# Designing a minibinder against a HicB family antitoxin

The surface covered here belongs to a type II toxin-antitoxin system HicB family antitoxin from a Betaproteobacteria bacterium. Its strands display Leu8, Val18, Tyr65, Phe67 and Phe69, bordered by a loop carrying Arg10 and Glu15 and by the stretch from Asn82 to His85. A 64-residue binder lays two helices across it.

Target sequence: MTFFVEGLSRHHEPETQVRRIGEYQTVAEAIAVAQRTVDEFLRRERKPGMDAKALFSHYQAHGEYPFIFRDDDKTINVPGFNHAHYAMIRAAELCGGKK

Starting binder: SLSNLSVEEKKELLKIYSRIMNKLLDAQIKAEVEGKEEEAEEIRRLIGIYLKIYKKIKKEKDAQ

This is the structural model for those sequences.
């Protein structure tokens, strides 16, 4: 059984808004990759002075949104990952982290 | 049905589905911020359906 992670980038041209991030044998691997995709953007894009709202708004406009599908295409959304919810939590953690 | 469409017609469909998904993404974020978890989950389901159709159109277009 294969799980596909598709990345949606709304700021790209319509023809290139969706790319295959990868294919994985377990849902846990797919979730970890989806989380890493969001984490890497937030860590890379955070600037001094950005609060959580500013960072999340930046992710909304410029980030990549991972979605997870099974190989038979019967599962629309794999349980345990919501890119918007994850990004909100991570943005808050990054901006409220220890000194 | 998709086999009868030109590359240019498929490109126009991709623009349409992209716009739909973008509007649904905005609605999802609004529902998440307002704490409407059930509504947000339904919108996520819809986005997944449109994303699946988008992937099919793109696959067919690229095969031409």
């Amino acid at each position: 059984m294969t799980f596909f992670v598709e990345g949606l980038s709304r700021h790209h041209e319509p023809e290139t808004q969706v790319r295959r991030i990868g294919e994985y044998q377990t849902v846990a691997e797919a979730i970890a990759v989806a989380q890493r995709t969001v984490d890497e953007f937030l860590r890379r894009e955070r600037k001094p002075g950005m609060d959580a709202k500013a960072l999340f708004s930046h992710y909304q406009a410029h980030g990549e949104y991972p979605f997870i599908f099974r190989d038979d295409d019967k599962t629309i959304n794999v349980p345990g990952f919501n890119h918007a919810h994850y990004a909100m939590i991570r943005a808050a953690e990054l901006c409220g982290g220890k000194k | 049905s998709l086999s009868n469409l030109s590359v240019e017609e498929k490109k126009e469909l991709l623009k349409i589905y992209s716009r739909i998904m973008n509007k649904l993404l905005d609605a999802q974020i609004k529902a998440e911020v307002e704490g409407k978890e059930e509504e947000a989950e339904e919108i996520r389901r819809l986005i997944g359906i449109y994303l699946k159709i988008y992937k099919k159109i793109k696959k067919e277009k690229d095969a031409q």

All structures and mutation effects here are computed predictions, not measurements. Every mutation is in the binder, and each design is compared with the reference, the best design so far.

## The strands and their rim

Does mutating leucine 51 to phenylalanine gain or lose affinity? Neither: predicted affinity is about unchanged, and the starting design remains the reference. Leu51 rests on the target's Val18, Phe67 and Phe69. The ring keeps those contacts and reaches Glu6 and Leu8, to no evident benefit.

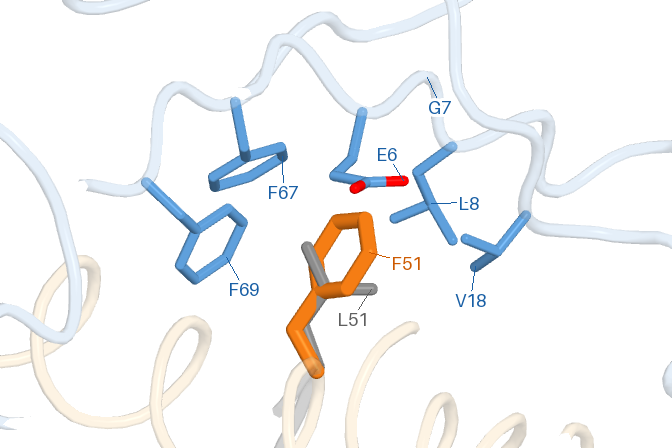
Leucine 51 to phenylalanine near target Val18, Phe67 and Phe69, with the old side chain gray, the new one orange and target residues blue. The close-ups each come from a single predicted structure, whose polar contacts are dashed; some don't hold up in repeat predictions, and the text doesn't count them.

With arginine 44 to isoleucine and lysine 52 to arginine, is binding less or more avid? About equally avid, the prediction says, so the reference stays. Ile44 trades hydrogen bonds to the target's backbone and Asn77 for packing on Val78, while Arg52 preserves lysine's bond to the target's Asp73 backbone.

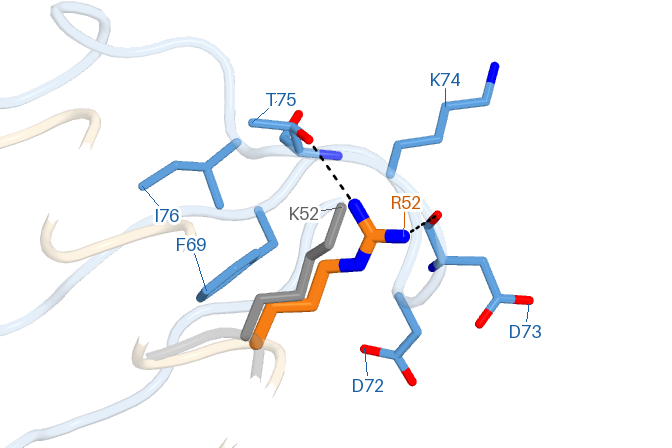
Lysine 52 to arginine beside target Asp73 and Lys74.

Do leucine 25 to phenylalanine and glutamine 28 to leucine tighten binding? No, predicted binding is far weaker, and both are dropped. Phe25 adds the target's Arg10 and Phe67 to its contacts with Leu8 and Tyr65, but Leu28 cannot make glutamine's hydrogen bond to Asn82 and only grazes His83. Crowding, the lost bond or both could be responsible.

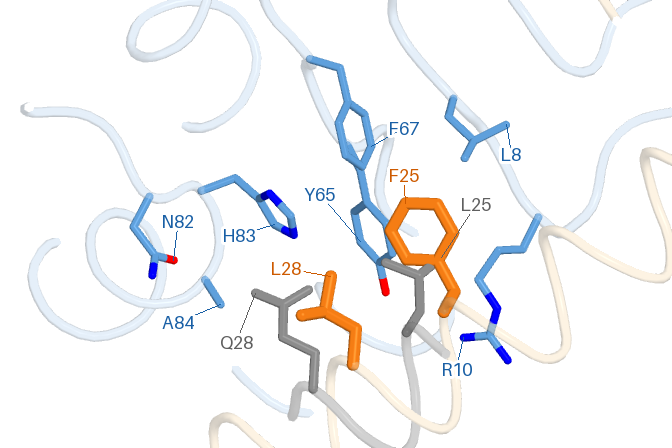
Leucine 25 to phenylalanine and glutamine 28 to leucine near target Tyr65, Phe67 and Asn82.

Is affinity gained or lost with leucine 25 to alanine, glycine 48 to lysine and lysine 52 to leucine? Predicted affinity rises, and this design becomes the reference. Where glycine offered almost nothing, Lys48 lies along the target's Phe67 and Phe69 and hydrogen-bonds to the Ile68 backbone. Leu52 exchanges the Asp73 bond for packing on Phe69 and Lys74, and Ala25 keeps Tyr65 while swapping Leu8 for Arg10. Better coverage of the aromatic rings may help, though no single mutation can be credited.

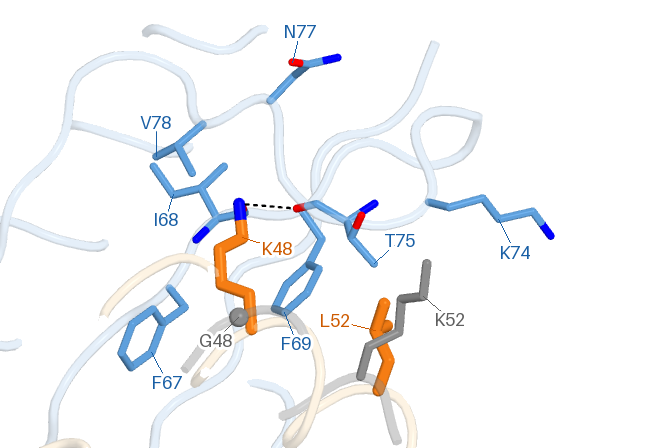
Glycine 48 to lysine and lysine 52 to leucine over target Phe67, Ile68 and Phe69.

Does lysine 55 to asparagine bind less or more avidly? The two are modelled as about equal, leaving the reference in place. A hydrogen bond replaces the salt bridge to the target's Glu6, and a positive charge near its Arg20 disappears. These effects may offset each other.

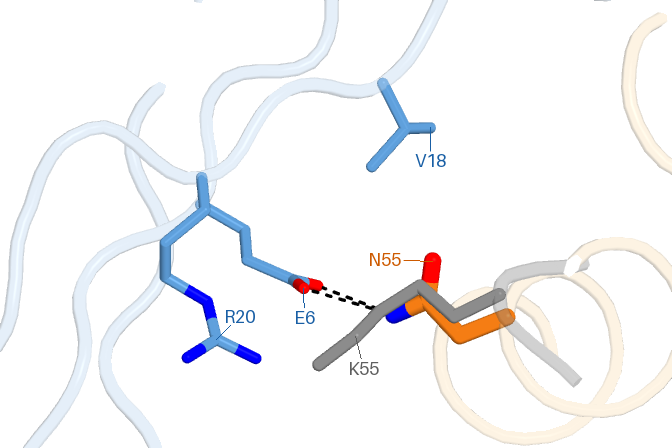
Lysine 55 to asparagine near target Glu6 and Arg20.

Is binding tighter with glutamate 32 to lysine? No, it is predicted to weaken, so glutamate stays. Lys32 leaves the target's Asn82 and Ala84 for His85 and Met88, and the binder's Asn22 loses hydrogen bonds to Arg10 and Gln17. The long, positive side chain may shift how the first helix sits.

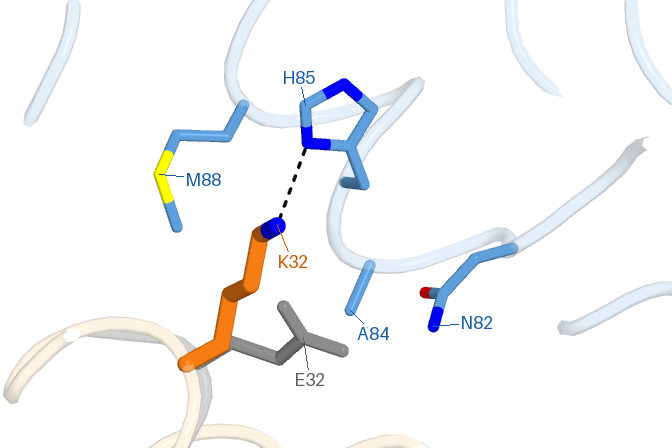
Glutamate 32 to lysine near target Asn82, His85 and Met88.

Do arginine 45 to lysine and leucine 51 to glutamate gain or lose affinity? The predicted loss is large, and neither is kept. Arg45 lies against the target's Ile76 in the reference, but this design cannot be placed reliably, so its contacts are unknown. Burying a carboxylate among Val18, Phe67 and Phe69 is the likelier cause, since it would have to shed its water.

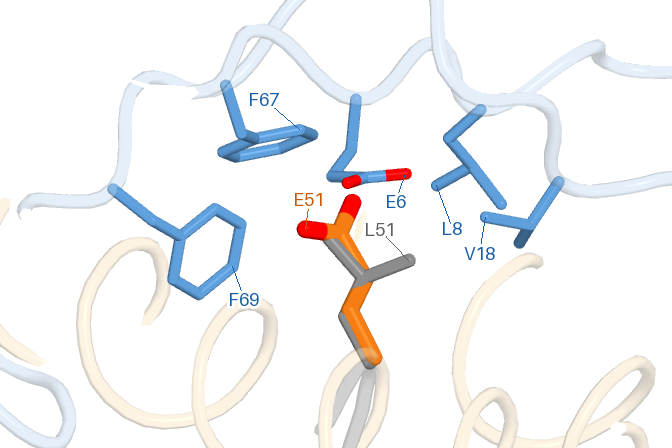
Leucine 51 to glutamate, overlaid on the reference's pose near target Val18, Phe67 and Phe69.

Does leucine 51 to isoleucine make binding less or more avid? More avid, by prediction, and this is the new reference. Ile51 retains leucine's hydrophobic partners and adds the target's Glu6, while the binder's Met21 now reaches Val18. Phenylalanine also touched Glu6 without a gain, so the branched shape probably matters more than that contact.

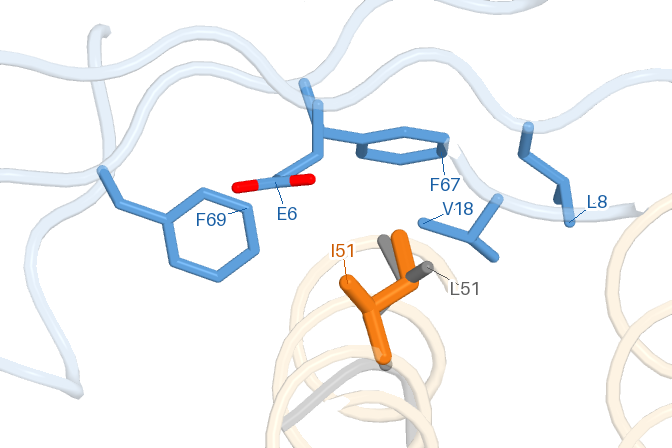
Leucine 51 to isoleucine among target Glu6, Val18, Phe67 and Phe69.

## The Glu15 loop and the neighbouring surface

Do leucine 14 to tyrosine, serine 18 to tyrosine and leucine 52 to valine give a tighter complex? No, the expected binding is much weaker, and the reference stands. Tyr14 presses on the target's Glu15, which leucine scarcely reached, and Tyr18 replaces serine's hydrogen bond to Gln17 with one to the His12 backbone. Val52 keeps leucine's partners. The binder's Lys11, Lys15 and Lys58 all lose packing on this loop, suggesting that the rings push it away.

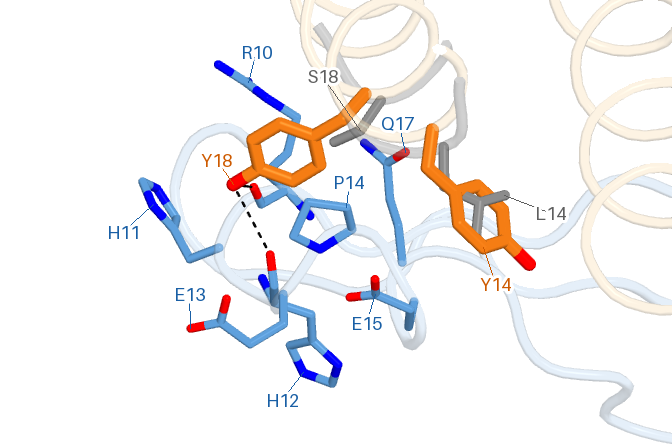
Leucine 14 to tyrosine and serine 18 to tyrosine beside target Pro14, Glu15 and Gln17.

Is affinity gained or lost with methionine 21 to arginine, isoleucine 51 to phenylalanine and leucine 52 to glutamate? It falls sharply in the prediction, and all are discarded. No dependable binding arrangement emerges. Phenylalanine was tolerated earlier, so suspicion falls on the charges replacing Met21, on the target's Leu8 and Val18, and Leu52, on its Phe69.

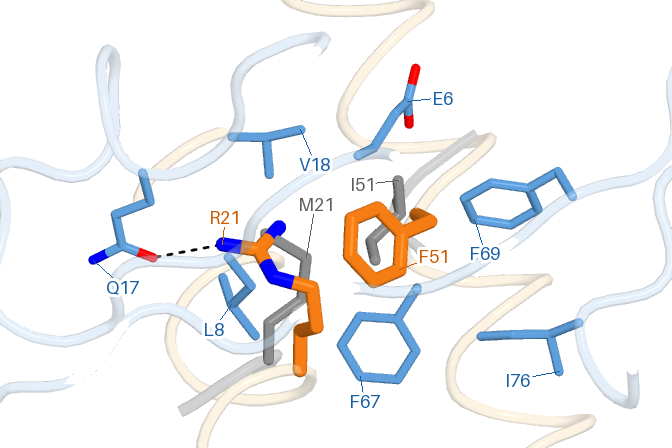
Methionine 21 to arginine and isoleucine 51 to phenylalanine near target Leu8, Val18 and Phe69.

With lysine 11 to arginine and glutamine 28 to glutamate, is binding less or more avid? It is computed to be more avid, and both mutations enter the reference. Arg11 forms a salt bridge with the target's Glu15, where lysine was only packing. Glu28 keeps the hydrogen bond that glutamine now makes to His83 and also nestles against it. Either end of the interface could supply the gain.

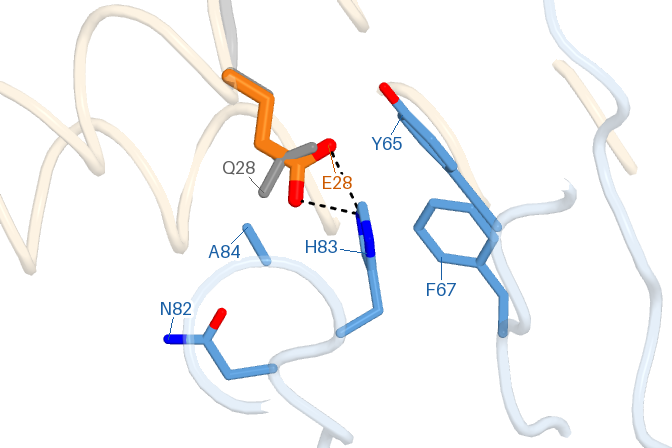
Glutamine 28 to glutamate beside target Asn82 and His83.

## Around Phe67 and Asn82

Does lysine 48 to tryptophan bind more tightly? No, far less tightly in the model, so lysine stays. The indole touches the target's Glu6 and Phe69 but gives up Phe67 and the Ile68 backbone bond, and the binder's Arg44 loses Asn82. A rigid ring apparently cannot stand in for a slender chain with a polar tip.

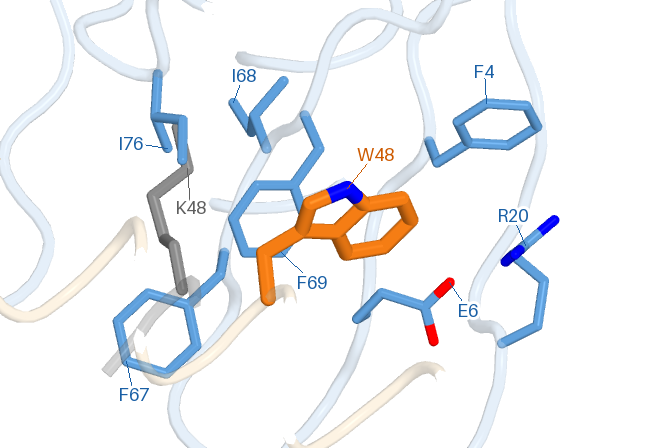
Lysine 48 to tryptophan near target Glu6, Phe67, Ile68 and Phe69.

Does isoleucine 47 to lysine gain or lose affinity? It loses a great deal of predicted affinity and is set aside. Ile47 sits against the target's Phe67, whereas lysine merely brushes His83. Unlike at neighbouring position 48, lysine here leaves the ring, probably sacrificing useful hydrophobic contact.

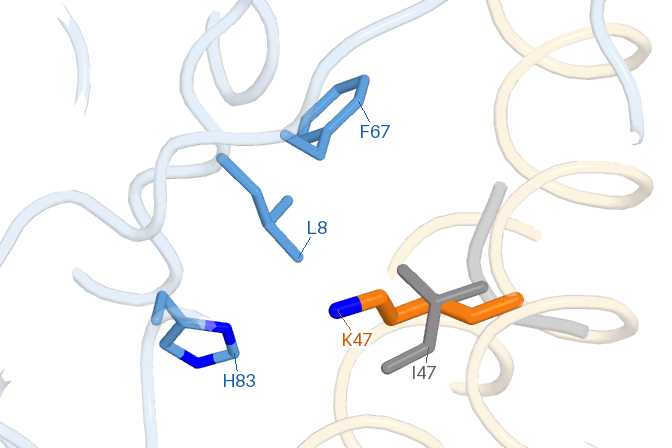
Isoleucine 47 to lysine near target Phe67 and His83.

Do arginine 44 to asparagine and lysine 48 to valine bind less or more avidly? Less avidly, as modelled, and the reference holds. Asn44 keeps the target's Phe67 but loses Asn82. Val48 still covers both phenylalanines and adds Ile76, yet cannot bond to the Ile68 backbone. Tryptophan lost that bond too, which suggests it matters, though neither design isolates it.

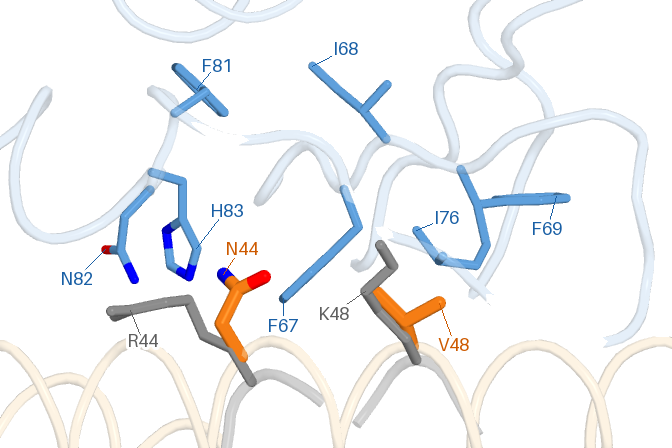
Arginine 44 to asparagine and lysine 48 to valine near target Phe67, Ile68 and Asn82.

Is binding tighter with glutamate 32 to valine, arginine 44 to histidine and lysine 55 to leucine? No, it is predicted to be about as tight, so nothing is carried forward. His44 preserves the Phe67 contact and Asn82 hydrogen bond on the target. Val32 gives up its own Asn82 bond while touching Ala84 and His85, and Leu55 trades the Glu6 salt bridge for contact with Val18. Those polar links from positions 32 and 55 seem replaceable in this combination.

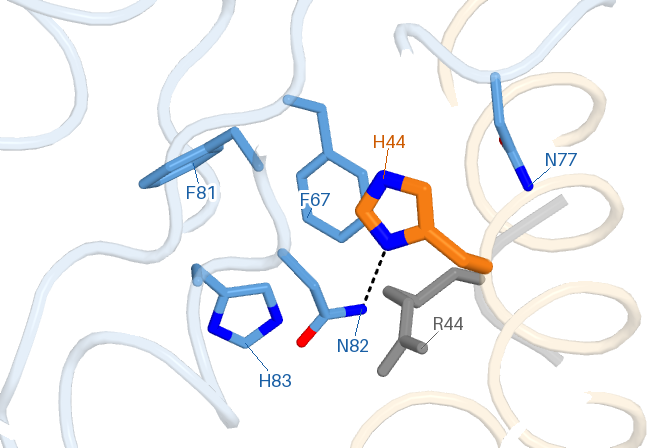
Arginine 44 to histidine near target Phe67, Asn77 and Asn82.

Does isoleucine 47 to tryptophan gain or lose affinity? Predicted affinity drops, and isoleucine stays. Trp47 keeps the target's Phe67 and spreads onto Leu8, Tyr65 and His83, but the binder's Met21 loses Val18 and its Asn22 loses His11. The added bulk may displace the first helix.

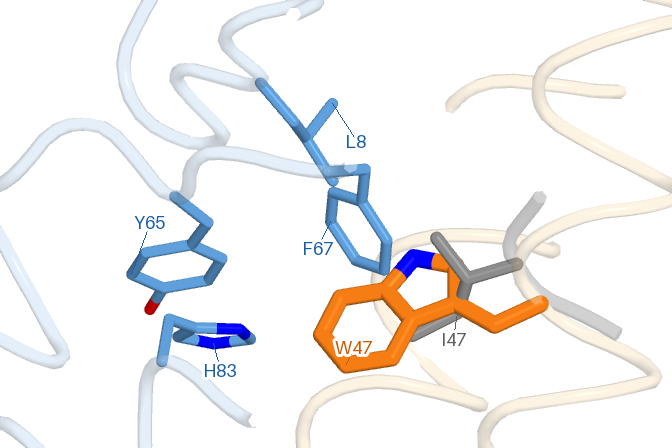
Isoleucine 47 to tryptophan among target Leu8, Tyr65, Phe67 and His83.

## What this surface asks of a binder

The best design carries Arg11, Ala25, Glu28, Lys48, Ile51 and Leu52. It is predicted to bind far better than the start, with a confidently modelled interface.

Final binder: SLSNLSVEEKRELLKIYSRIMNKLADAEIKAEVEGKEEEAEEIRRLIKIYILIYKKIKKEKDAQ

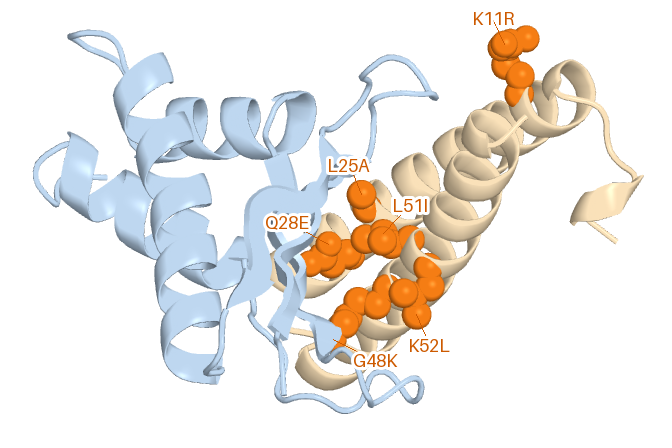
The final complex, with the target pale blue, the binder pale orange and side chains that differ from the start as orange spheres.

The predictions favor moderately sized hydrophobic side chains over the target's Leu8, Val18, Phe67 and Phe69. Isoleucine at binder positions 47 and 51 has the clearest support, with Met21 and Leu52 alongside. Position 48 suits lysine, which covers the aromatic rings and reaches the Ile68 backbone.

Around that core, the favored design pairs Arg11 with the target's Glu15 and Glu28 with its His83, and keeps small side chains at 18 and 25, although these choices were only tested in combinations. Positions 44 and 55 appear more permissive. The predictions argue against tryptophan at 47 or 48 and lysine at 32 or 47. Less certainly, they disfavor charges at 21 and 51, glutamate at 52, and aromatic rings at 14, 18 and 25.